Nanobody substitutions against a plasmid stabilization system protein

The target is a plasmid stabilization system protein from Methanomicrobiales.

Target sequence: MKPFDIVIIPPAERDLARLDPPSAQRIQKALADLAHEENPYRFLKRLEGNHTPPFFSLRVGKYRAILKIHNERLIIIVIEVGPRRTVYRTF

Starting nanobody, numbered sequentially along the chain: EVQLVESGGGLVQAGGSLRLSCAASGSIVSDYTVGWYRQAPGKQRVVVASIDPLGSTKYSNSVKGRFTISRDNAKNTVYLQMNSLKPEDTAVYYCWLIEGLEERYWGQGTQVTVSS

Predicted complex (target, then binder):
């Protein structure tokens, strides 16, 4: 079974670069583990909104990776802390 | 703190029906994967049914066509409709919810007993 590809877009790359190395490594490992799942949606929270495709989040400790899934790729959009949300959720 | 409370179990004759309910608090059942597993005495636990955040359902082969998982988002409740019950369906049934790769929650279970 082929794993999903992981695509980290520039905002998420900058987010990861700002984290301490253990936290960044934990998030990267969680994303790799998710990419090897038969059904990655099983471990995700569906986020509200009318996006096509829908957006999801993966909880990793106090962090959340915001992502979408398209053509068997996990597209990582941002990494954020806790339940606080930005006011800009359109892309 | 996520809490799951199962109800609706009991004693029923073979061929009968039961509807299990799982009231959730501290999480939203429509946002996550939720489901049911069961464990009979001396046996390994078995996932019976699940529904993912896209609404995709999955059933074990032993219950396909007889059991239906659903959820009522307004009541934040997960259901398992069990029809055509057989003695081999006798078990403790547990509702569960997954938050991420590491966080799993389940209730205390409800006993279902199917007599011949």
């Amino acid at each position: 079974m082929k794993p999903f590809d992981i695509v980290i877009i520039p905002p998420a790359e900058r987010d990861l670069a700002r984290l301490d190395p253990p936290s960044a490594q934990r998030i990267q490992k969680a994303l790799a583990d998710l990419a090897h799942e038969e059904n990655p949606y099983r471990f995700l929270k569906r986020l509200e909104g009318n996006h096509t495709p829908p957006f999801f989040s993966l909880r990793v400790g106090k962090y959340r990776a915001i992502l979408k899934i398209h053509n068997e790729r996990l597209i990582i959009i941002v990494i954020e802390v806790g339940p606080r949300r930005t006011v800009y959720r359109t892309f | 703190e996520v809490q799951l409370v199962e109800s609706g179990g009991g004693l029923v004759q073979a061929g009968g029906s039961l509807r299990l309910s799982c009231a959730a608090s501290g999480s939203i059942v429509s946002d996550y994967t939720v489901g049911w597993y069961r464990q009979a005495p001396g046996k390994q636990r078995v996932v019976v049914a699940s529904i993912d955040p896209l609404g995709s359902t999955k059933y074990s082969n032993s219950v396909k066509g007889r059991f239906t998982i659903s959820r009522d988002n307004a009541k934040n409740t997960v259901y398992l409709q069990m029809n055509s019950l057989k003695p081999e369906d006798t078990a403790v049934y547990y509702c569960w919810l997954i938050e991420g790769l590491e966080e799993r929650y389940w209730g205390q279970g409800t006993q279902v007993t199917v007599s011949s």

All structures and binding effects here are a model's predictions, not measurements.

1. Problem: Binder Pro53 (CDR2) forms a backbone hydrogen bond with target Arg46, and Leu101 (CDR3) lies against target Ala30, Phe43 and Leu58. Is this binder improved by Pro53→His and Leu101→Glu? Solution: It appears not; predicted binding worsens greatly. No reliable pose emerges. Glutamate may be ill suited to that nonpolar patch, though histidine could share the blame.

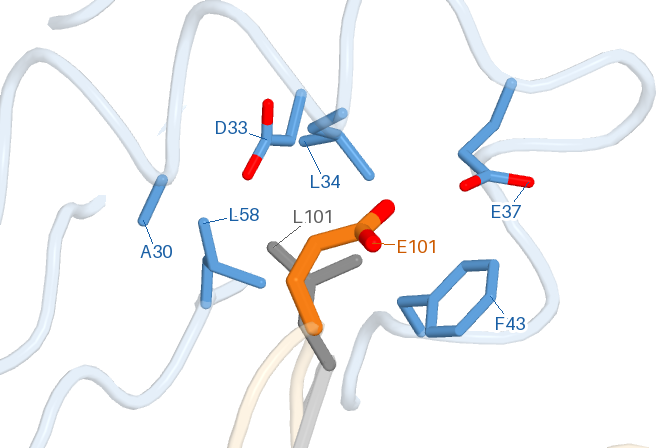
Leu101→Glu beside target Ala30, Phe43 and Leu58, with the old side chain gray, the new one orange and target residues blue. Here and below, any dashes link polar atoms that lie close in one sampled model; a bond that most other predictions lack is treated as absent in the text.

2. Problem: Binder Asp31 (CDR1) touches target Lys45 and pairs backbones with Arg46, while Asp52 (CDR2) hydrogen-bonds to target Asn39. Will the target be bound less tightly after Asp31→Tyr and Asp52→Ser? Solution: Yes, far less tightly, by prediction. The model cannot place the binder confidently. Serine may be too short to reach Asn39.

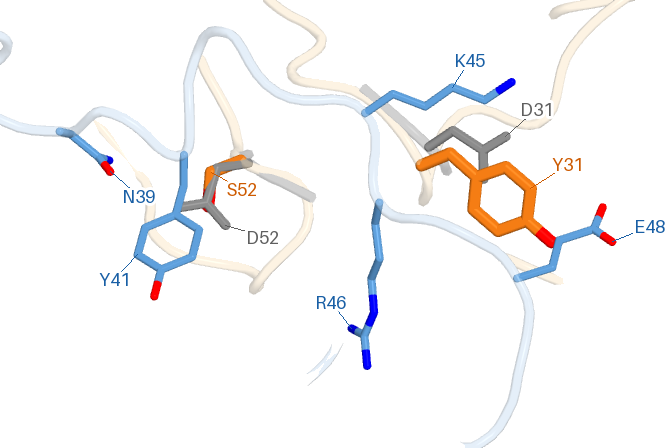
Asp31→Tyr and Asp52→Ser near target Asn39, Lys45 and Arg46.

3. Problem: Binder Ser27 (CDR1) has no stable target contact, and Arg104 (CDR3) only grazes target Phe43. Do Ser27→Leu and Arg104→Asn leave the target bound more firmly? Solution: Yes, predicted binding is firmer, and this becomes the running best. Neither new residue holds a contact. Binder Glu99 now rests against target Arg59, but the cause of the gain is unclear.

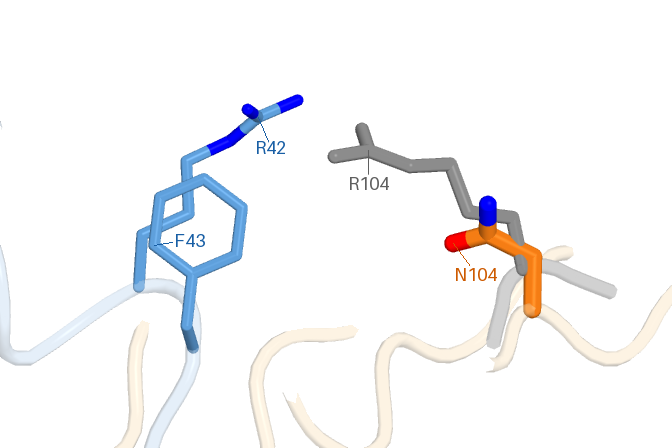
Arg104→Asn near target Arg42 and Phe43.

4. Problem: Binder Glu99 (CDR3) forms a salt bridge with target Arg59, and Leu101 covers the nonpolar patch. Could Glu99→Tyr and Leu101→Ile weaken the interaction? Solution: Yes, they likely weaken it. Tyrosine touches Arg59 without pairing charges, isoleucine reaches only Ala30, and binder Gly100 loses its backbone bond to target Phe43. Both charge and shape probably matter.

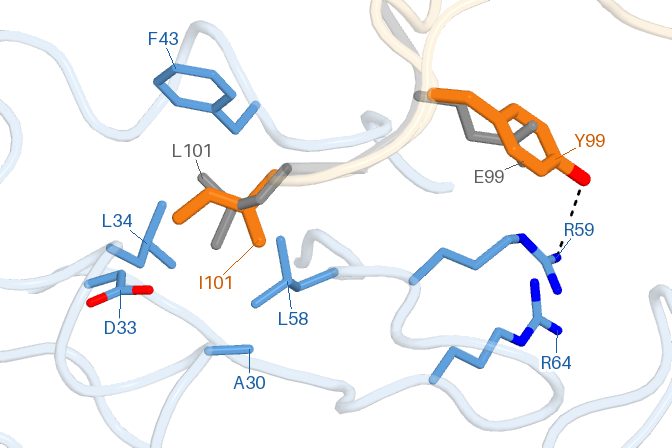
Glu99→Tyr and Leu101→Ile near target Ala30, Phe43, Leu58 and Arg59.

5. Problem: Binder Tyr32 (CDR1) leans on target Lys45, Leu54 (CDR2) on target Tyr41 and Phe56, and Gly100 pairs backbones with target Phe43. Would Tyr32→Trp, Leu54→Arg and Gly100→Leu be expected to raise or lower binding? Solution: Lower it sharply, most likely. The pose is uncertain. All three add bulk, and arginine may be repelled by this basic surface.

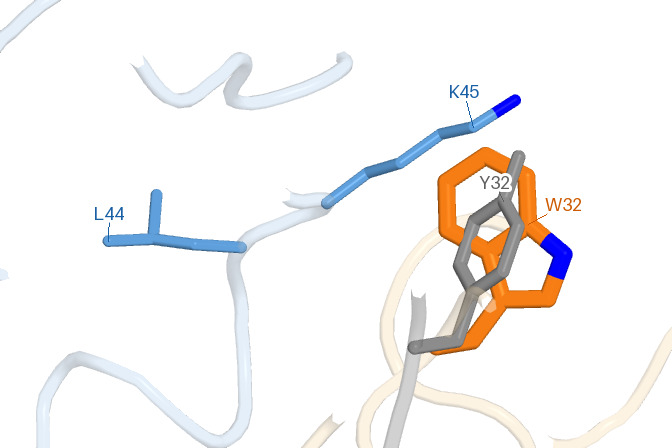
Tyr32→Trp beside target Leu44 and Lys45.

6. Problem: Binder Tyr32 touches target Lys45, and Glu102 (CDR3) forms a salt bridge with Arg26 on a target helix. Is the binder improved by Tyr32→Asn and Glu102→Leu? Solution: It appears not; computed binding is far worse. No dependable pose results, perhaps because an aromatic contact and a charge pair go together.

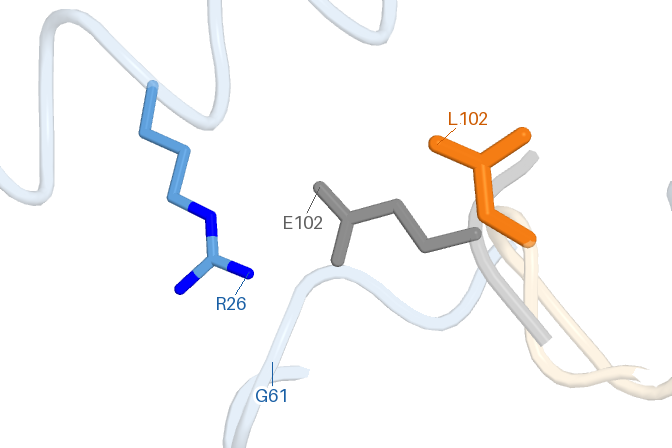
Glu102→Leu, overlaid on the earlier pose, near target Arg26 and Gly61.

7. Problem: Binder Ile98 (CDR3) sits against target Arg42 and Phe43, and Tyr32 against target Lys45. Will the target be bound less tightly after Tyr32→Leu and Ile98→Pro? Solution: Yes, the prediction is weaker binding. Leucine keeps the Lys45 contact, but proline merely brushes Arg42, which binder Trp96 now touches. Lost cover over Phe43 may contribute.

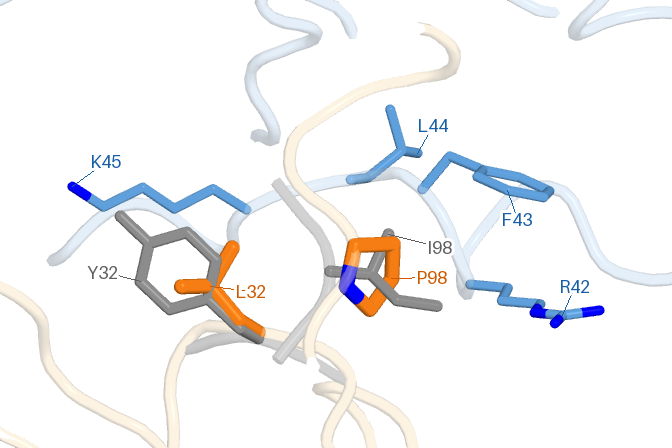
Tyr32→Leu and Ile98→Pro near target Arg42, Phe43 and Lys45.

8. Problem: Binder Asp31 touches target Lys45 and Arg46, Leu101 covers the nonpolar patch, and Glu103 (CDR3) skims target Arg59. Do Asp31→Val, Leu101→Phe and Glu103→Ser give a firmer hold than the running best? Solution: Yes, the modelled hold is firmer, and all three are carried forward. Valine retains the contacts and backbone pairing, serine has no steady partner, and phenylalanine additionally reaches target Asp33, Leu34 and Glu37. Binder Ser30 and Pro53 gain backbone hydrogen bonds to target Arg46, and Glu102 bonds to the backbone of target Gly61. Fuller packing plausibly helps, though no substitution is isolated.

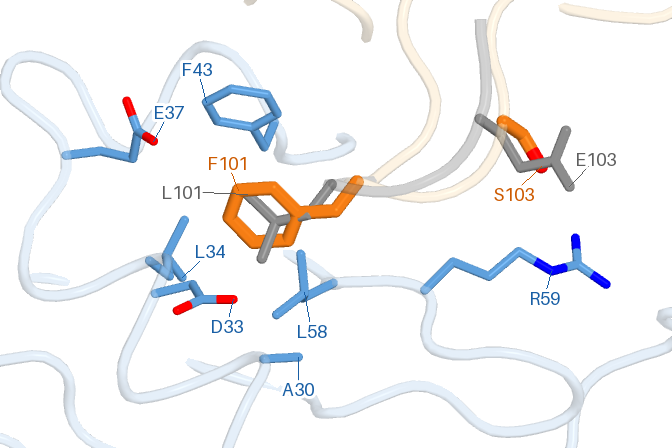
Leu101→Phe and Glu103→Ser near target Ala30, Leu34, Phe43, Leu58 and Arg59.

9. Problem: Binder Thr33 (CDR1) touches target Arg42 and hydrogen-bonds to its backbone, while Glu102 engages target Arg26 and Gly61. Could Thr33→His and Glu102→Ala weaken the interaction? Solution: Yes, they likely weaken it greatly. No trustworthy pose is found. Alanine cannot form a salt bridge, and histidine may crowd threonine's site.

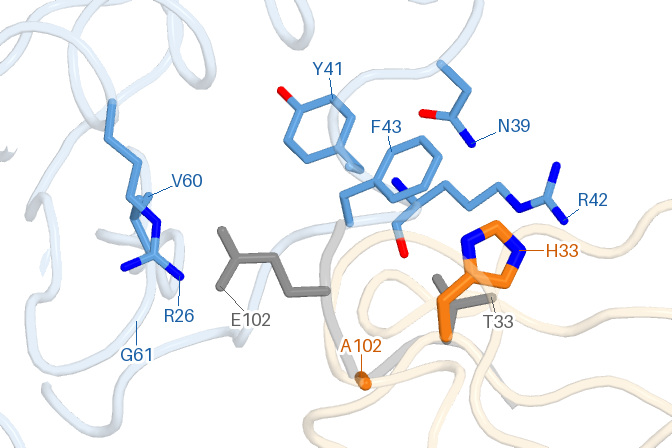
Thr33→His and Glu102→Ala, overlaid on the earlier pose, near target Arg26, Arg42 and Gly61.

10. Problem: Binder Asp52 bonds to target Asn39, and Leu54 meets target Tyr41 and Phe56. Would Asp52→Tyr and Leu54→Asp be expected to raise or lower binding? Solution: Lower it greatly, most likely. Tyrosine touches target Asn39 and Arg42 without the hydrogen bond. Aspartate keeps only Tyr41, leaving Phe56 to binder Pro53. A charge probably suits these aromatic rings poorly.

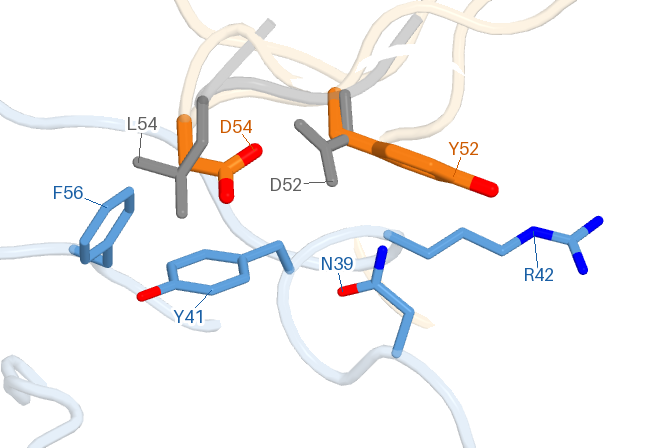
Asp52→Tyr and Leu54→Asp near target Asn39, Tyr41, Arg42 and Phe56.

11. Problem: Binder Pro53 touches target Tyr41 and bonds to Arg46, while Ile98 covers target Arg42 and Phe43. Is the binder improved by Pro53→Thr and Ile98→Leu? Solution: It appears not; predicted binding falls steeply. Threonine keeps the Arg46 bond and adds one to Tyr41's backbone, and leucine retains both partners. The contacts do not explain the loss; proline's rigidity may matter.

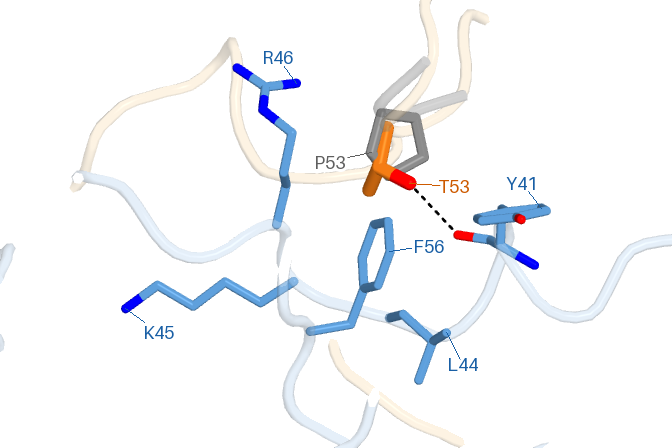
Pro53→Thr near target Tyr41, Arg46 and Phe56.

12. Problem: Binder Tyr32 rests on target Lys45, and Pro53 on target Tyr41. Will the target be bound less tightly after Tyr32→Phe and Pro53→Tyr? Solution: Yes, far less tightly in the model. The binder has no settled placement. Phenylalanine drops only a hydroxyl, so the more drastic proline replacement is the likelier cause.

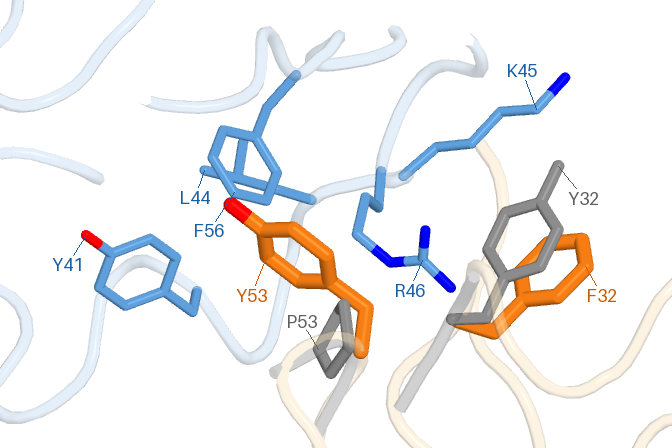
Tyr32→Phe and Pro53→Tyr, overlaid on the earlier pose, near target Tyr41, Lys45 and Arg46.

13. Problem: Binder Tyr32 contacts target Lys45, and Asp52 bonds to target Asn39. Do Tyr32→Met and Asp52→Leu leave the target bound more firmly? Solution: No, much less firmly, as computed. No convincing pose appears. Leucine's side chain cannot hydrogen-bond to Asn39, which may be part of the reason.

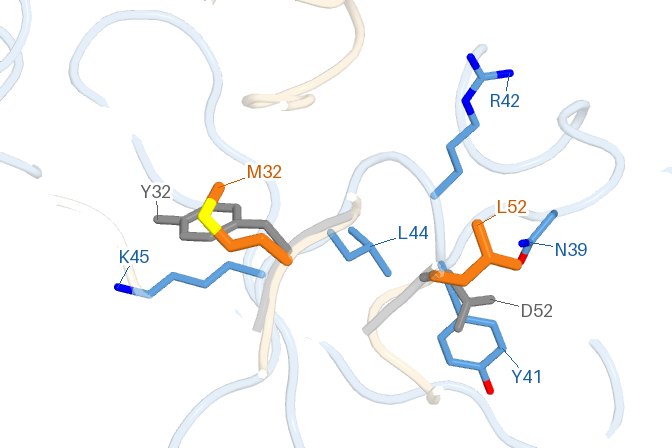
Tyr32→Met and Asp52→Leu, overlaid on the earlier pose, near target Asn39 and Lys45.

14. Problem: Binder Val31 lies along target Lys45 and Arg46, and Pro53 engages target Tyr41 and Arg46. Could Val31→Asp and Pro53→Thr weaken the interaction? Solution: Yes, probably by a wide margin. Aspartate keeps the backbone pairing but stops packing against Arg46, which threonine touches without bonding. Binder Ser30 also loses Arg46, and Leu54 loses target Phe56, suggesting that both loops sit less well.

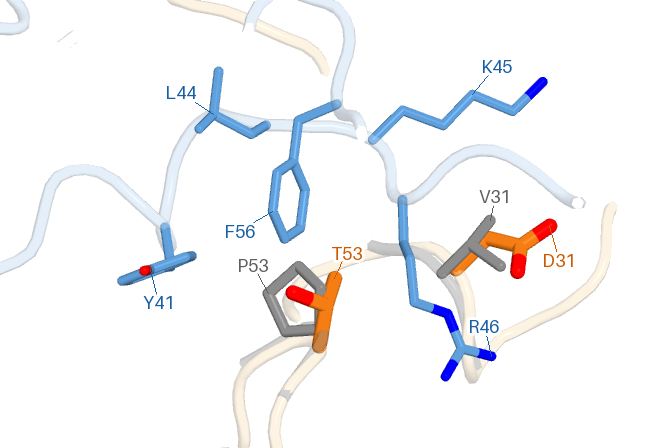
Val31→Asp and Pro53→Thr near target Tyr41, Lys45, Arg46 and Phe56.

15. Problem: From the same Val31 and Pro53 contacts, would Val31→Asp and Pro53→Gln be expected to raise or lower binding? Solution: Lower it, most likely, though less than in step 14. Aspartate behaves as before. Glutamine bonds to target Arg46 and the Tyr41 and Leu44 backbones, and touches Phe56, perhaps explaining its advantage over threonine. However, binder Ser30 and Asp52 lose their hydrogen bonds, and Thr33 switches from target Arg42 to Tyr41.

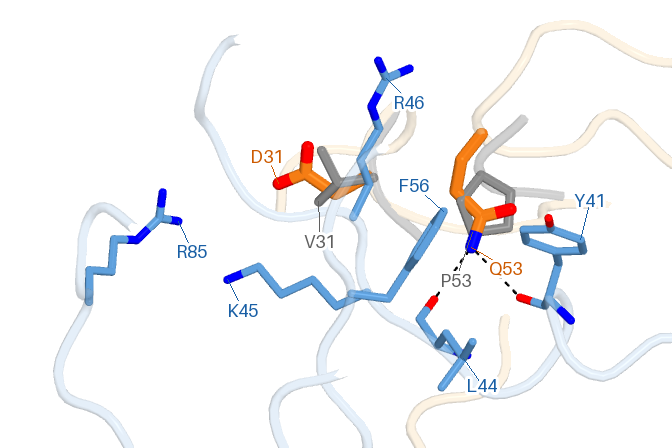
Val31→Asp and Pro53→Gln near target Tyr41, Leu44, Arg46 and Phe56.

16. Problem: Binder Ile28 (CDR1) has no lasting contact, Gly100 pairs with target Phe43, and Phe101 spans the nonpolar patch. Is the binder improved by Ile28→Thr, Gly100→Asp and Phe101→Leu? Solution: It appears not; predicted binding is about unchanged, and the running best stays. Threonine has no steady partner, leucine covers less, and the backbone bonds to target Phe43 and Gly61 disappear. Aspartate meets the positively charged target Arg59, possibly compensating.

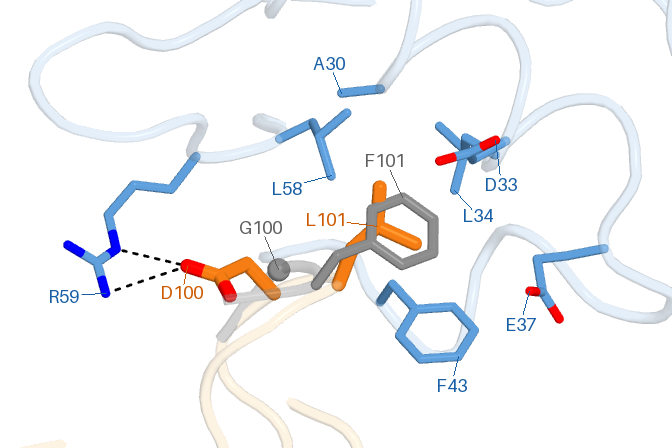
Gly100→Asp and Phe101→Leu near target Ala30, Phe43, Leu58 and Arg59.

17. Problem: Neither binder Ile28 nor Asn104 touches the target consistently. Will the target be bound less tightly after Ile28→Thr and Asn104→Arg? Solution: No, more tightly, by prediction, making this the running best. Threonine has no stable contact, and the restored arginine sits near target Arg42, a like charge. The contacts do not account for the gain.

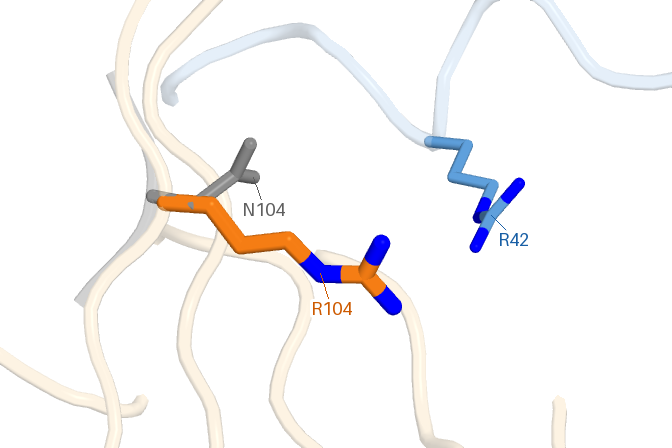
Asn104→Arg near target Arg42.

18. Problem: Binder Tyr32 touches target Lys45, and Pro53 engages target Tyr41 and Arg46. Do Tyr32→Glu and Pro53→Tyr give a firmer hold? Solution: No, the modelled hold is far weaker. Glutamate forms salt bridges with target Lys45 and Arg85, and tyrosine touches target Tyr41, Arg46 and Phe56. But the pose shifts: binder Ser30, Leu54 and Ile98 lose contacts, and binder Lys58 approaches the like-charged target Arg42. The disturbed fit apparently outweighs the new bridges.

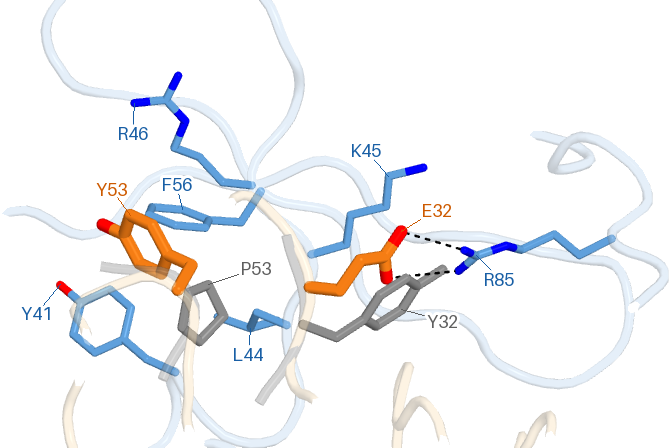
Tyr32→Glu and Pro53→Tyr near target Tyr41, Lys45, Arg46, Phe56 and Arg85.

19. Problem: Binder Tyr32 rests on target Lys45, and Phe101 spans the nonpolar patch. Could Tyr32→Trp and Phe101→Leu weaken the interaction? Solution: Yes, they likely weaken it greatly. Tryptophan adds target Leu44, while leucine gives up target Asp33, Leu34 and Glu37. The bonds from binder Ser30 to Arg46 and Glu102 to Gly61 vanish, as does Glu99's packing against Arg59. Since step 16 tolerated leucine, tryptophan is suspect, although the accompanying substitutions differ.

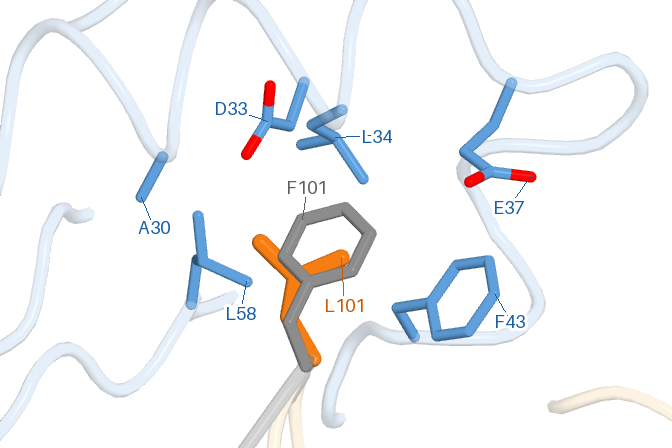
Phe101→Leu near target Ala30, Asp33, Leu34, Glu37, Phe43 and Leu58.

The best design overall comes from step 17. It carries Ser27→Leu, Ile28→Thr, Asp31→Val, Leu101→Phe and Glu103→Ser, and is predicted to bind far better than the start, with a confidently modelled interface.

Final sequence: EVQLVESGGGLVQAGGSLRLSCAASGLTVSVYTVGWYRQAPGKQRVVVASIDPLGSTKYSNSVKGRFTISRDNAKNTVYLQMNSLKPEDTAVYYCWLIEGFESRYWGQGTQVTVSS

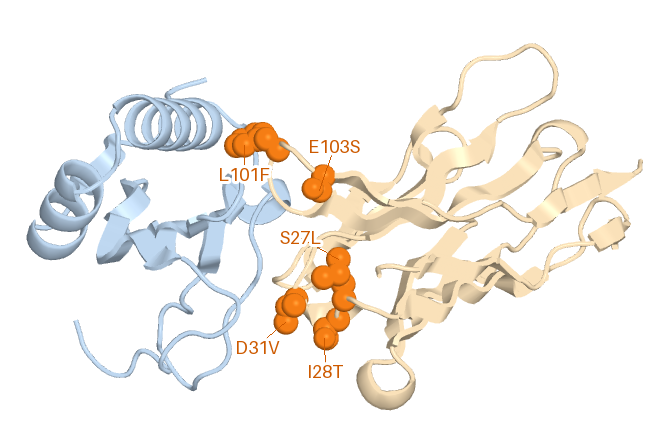
The final complex, with the target pale blue, the binder pale orange and side chains that differ from the start as orange spheres.

What does this target want from a binder? With the caveat that substitutions always came in groups, the predictions favor a large nonpolar side chain at binder position 101, preferably phenylalanine, over target Ala30, Leu34, Phe43 and Leu58. Around it they favor Glu99 and Glu102 paired with target Arg59 and Arg26, and Ile98 against target Arg42 and Phe43.

In the binder's CDR1, they favor Val31 and Tyr32 along target Lys45, backbone bonds from positions 30 and 31 to target Arg46, and a small hydrogen-bonding Thr33 at target Arg42. In CDR2, they favor Asp52 for target Asn39, a rigid Pro53, and a nonpolar Leu54 against target Tyr41 and Phe56.

They disfavor charges at binder positions 54 and 101, removing the acids at 99 and 102, and new contacts that displace existing ones. Every variant replacing Tyr32, Asp52 or Pro53 is predicted to bind less well.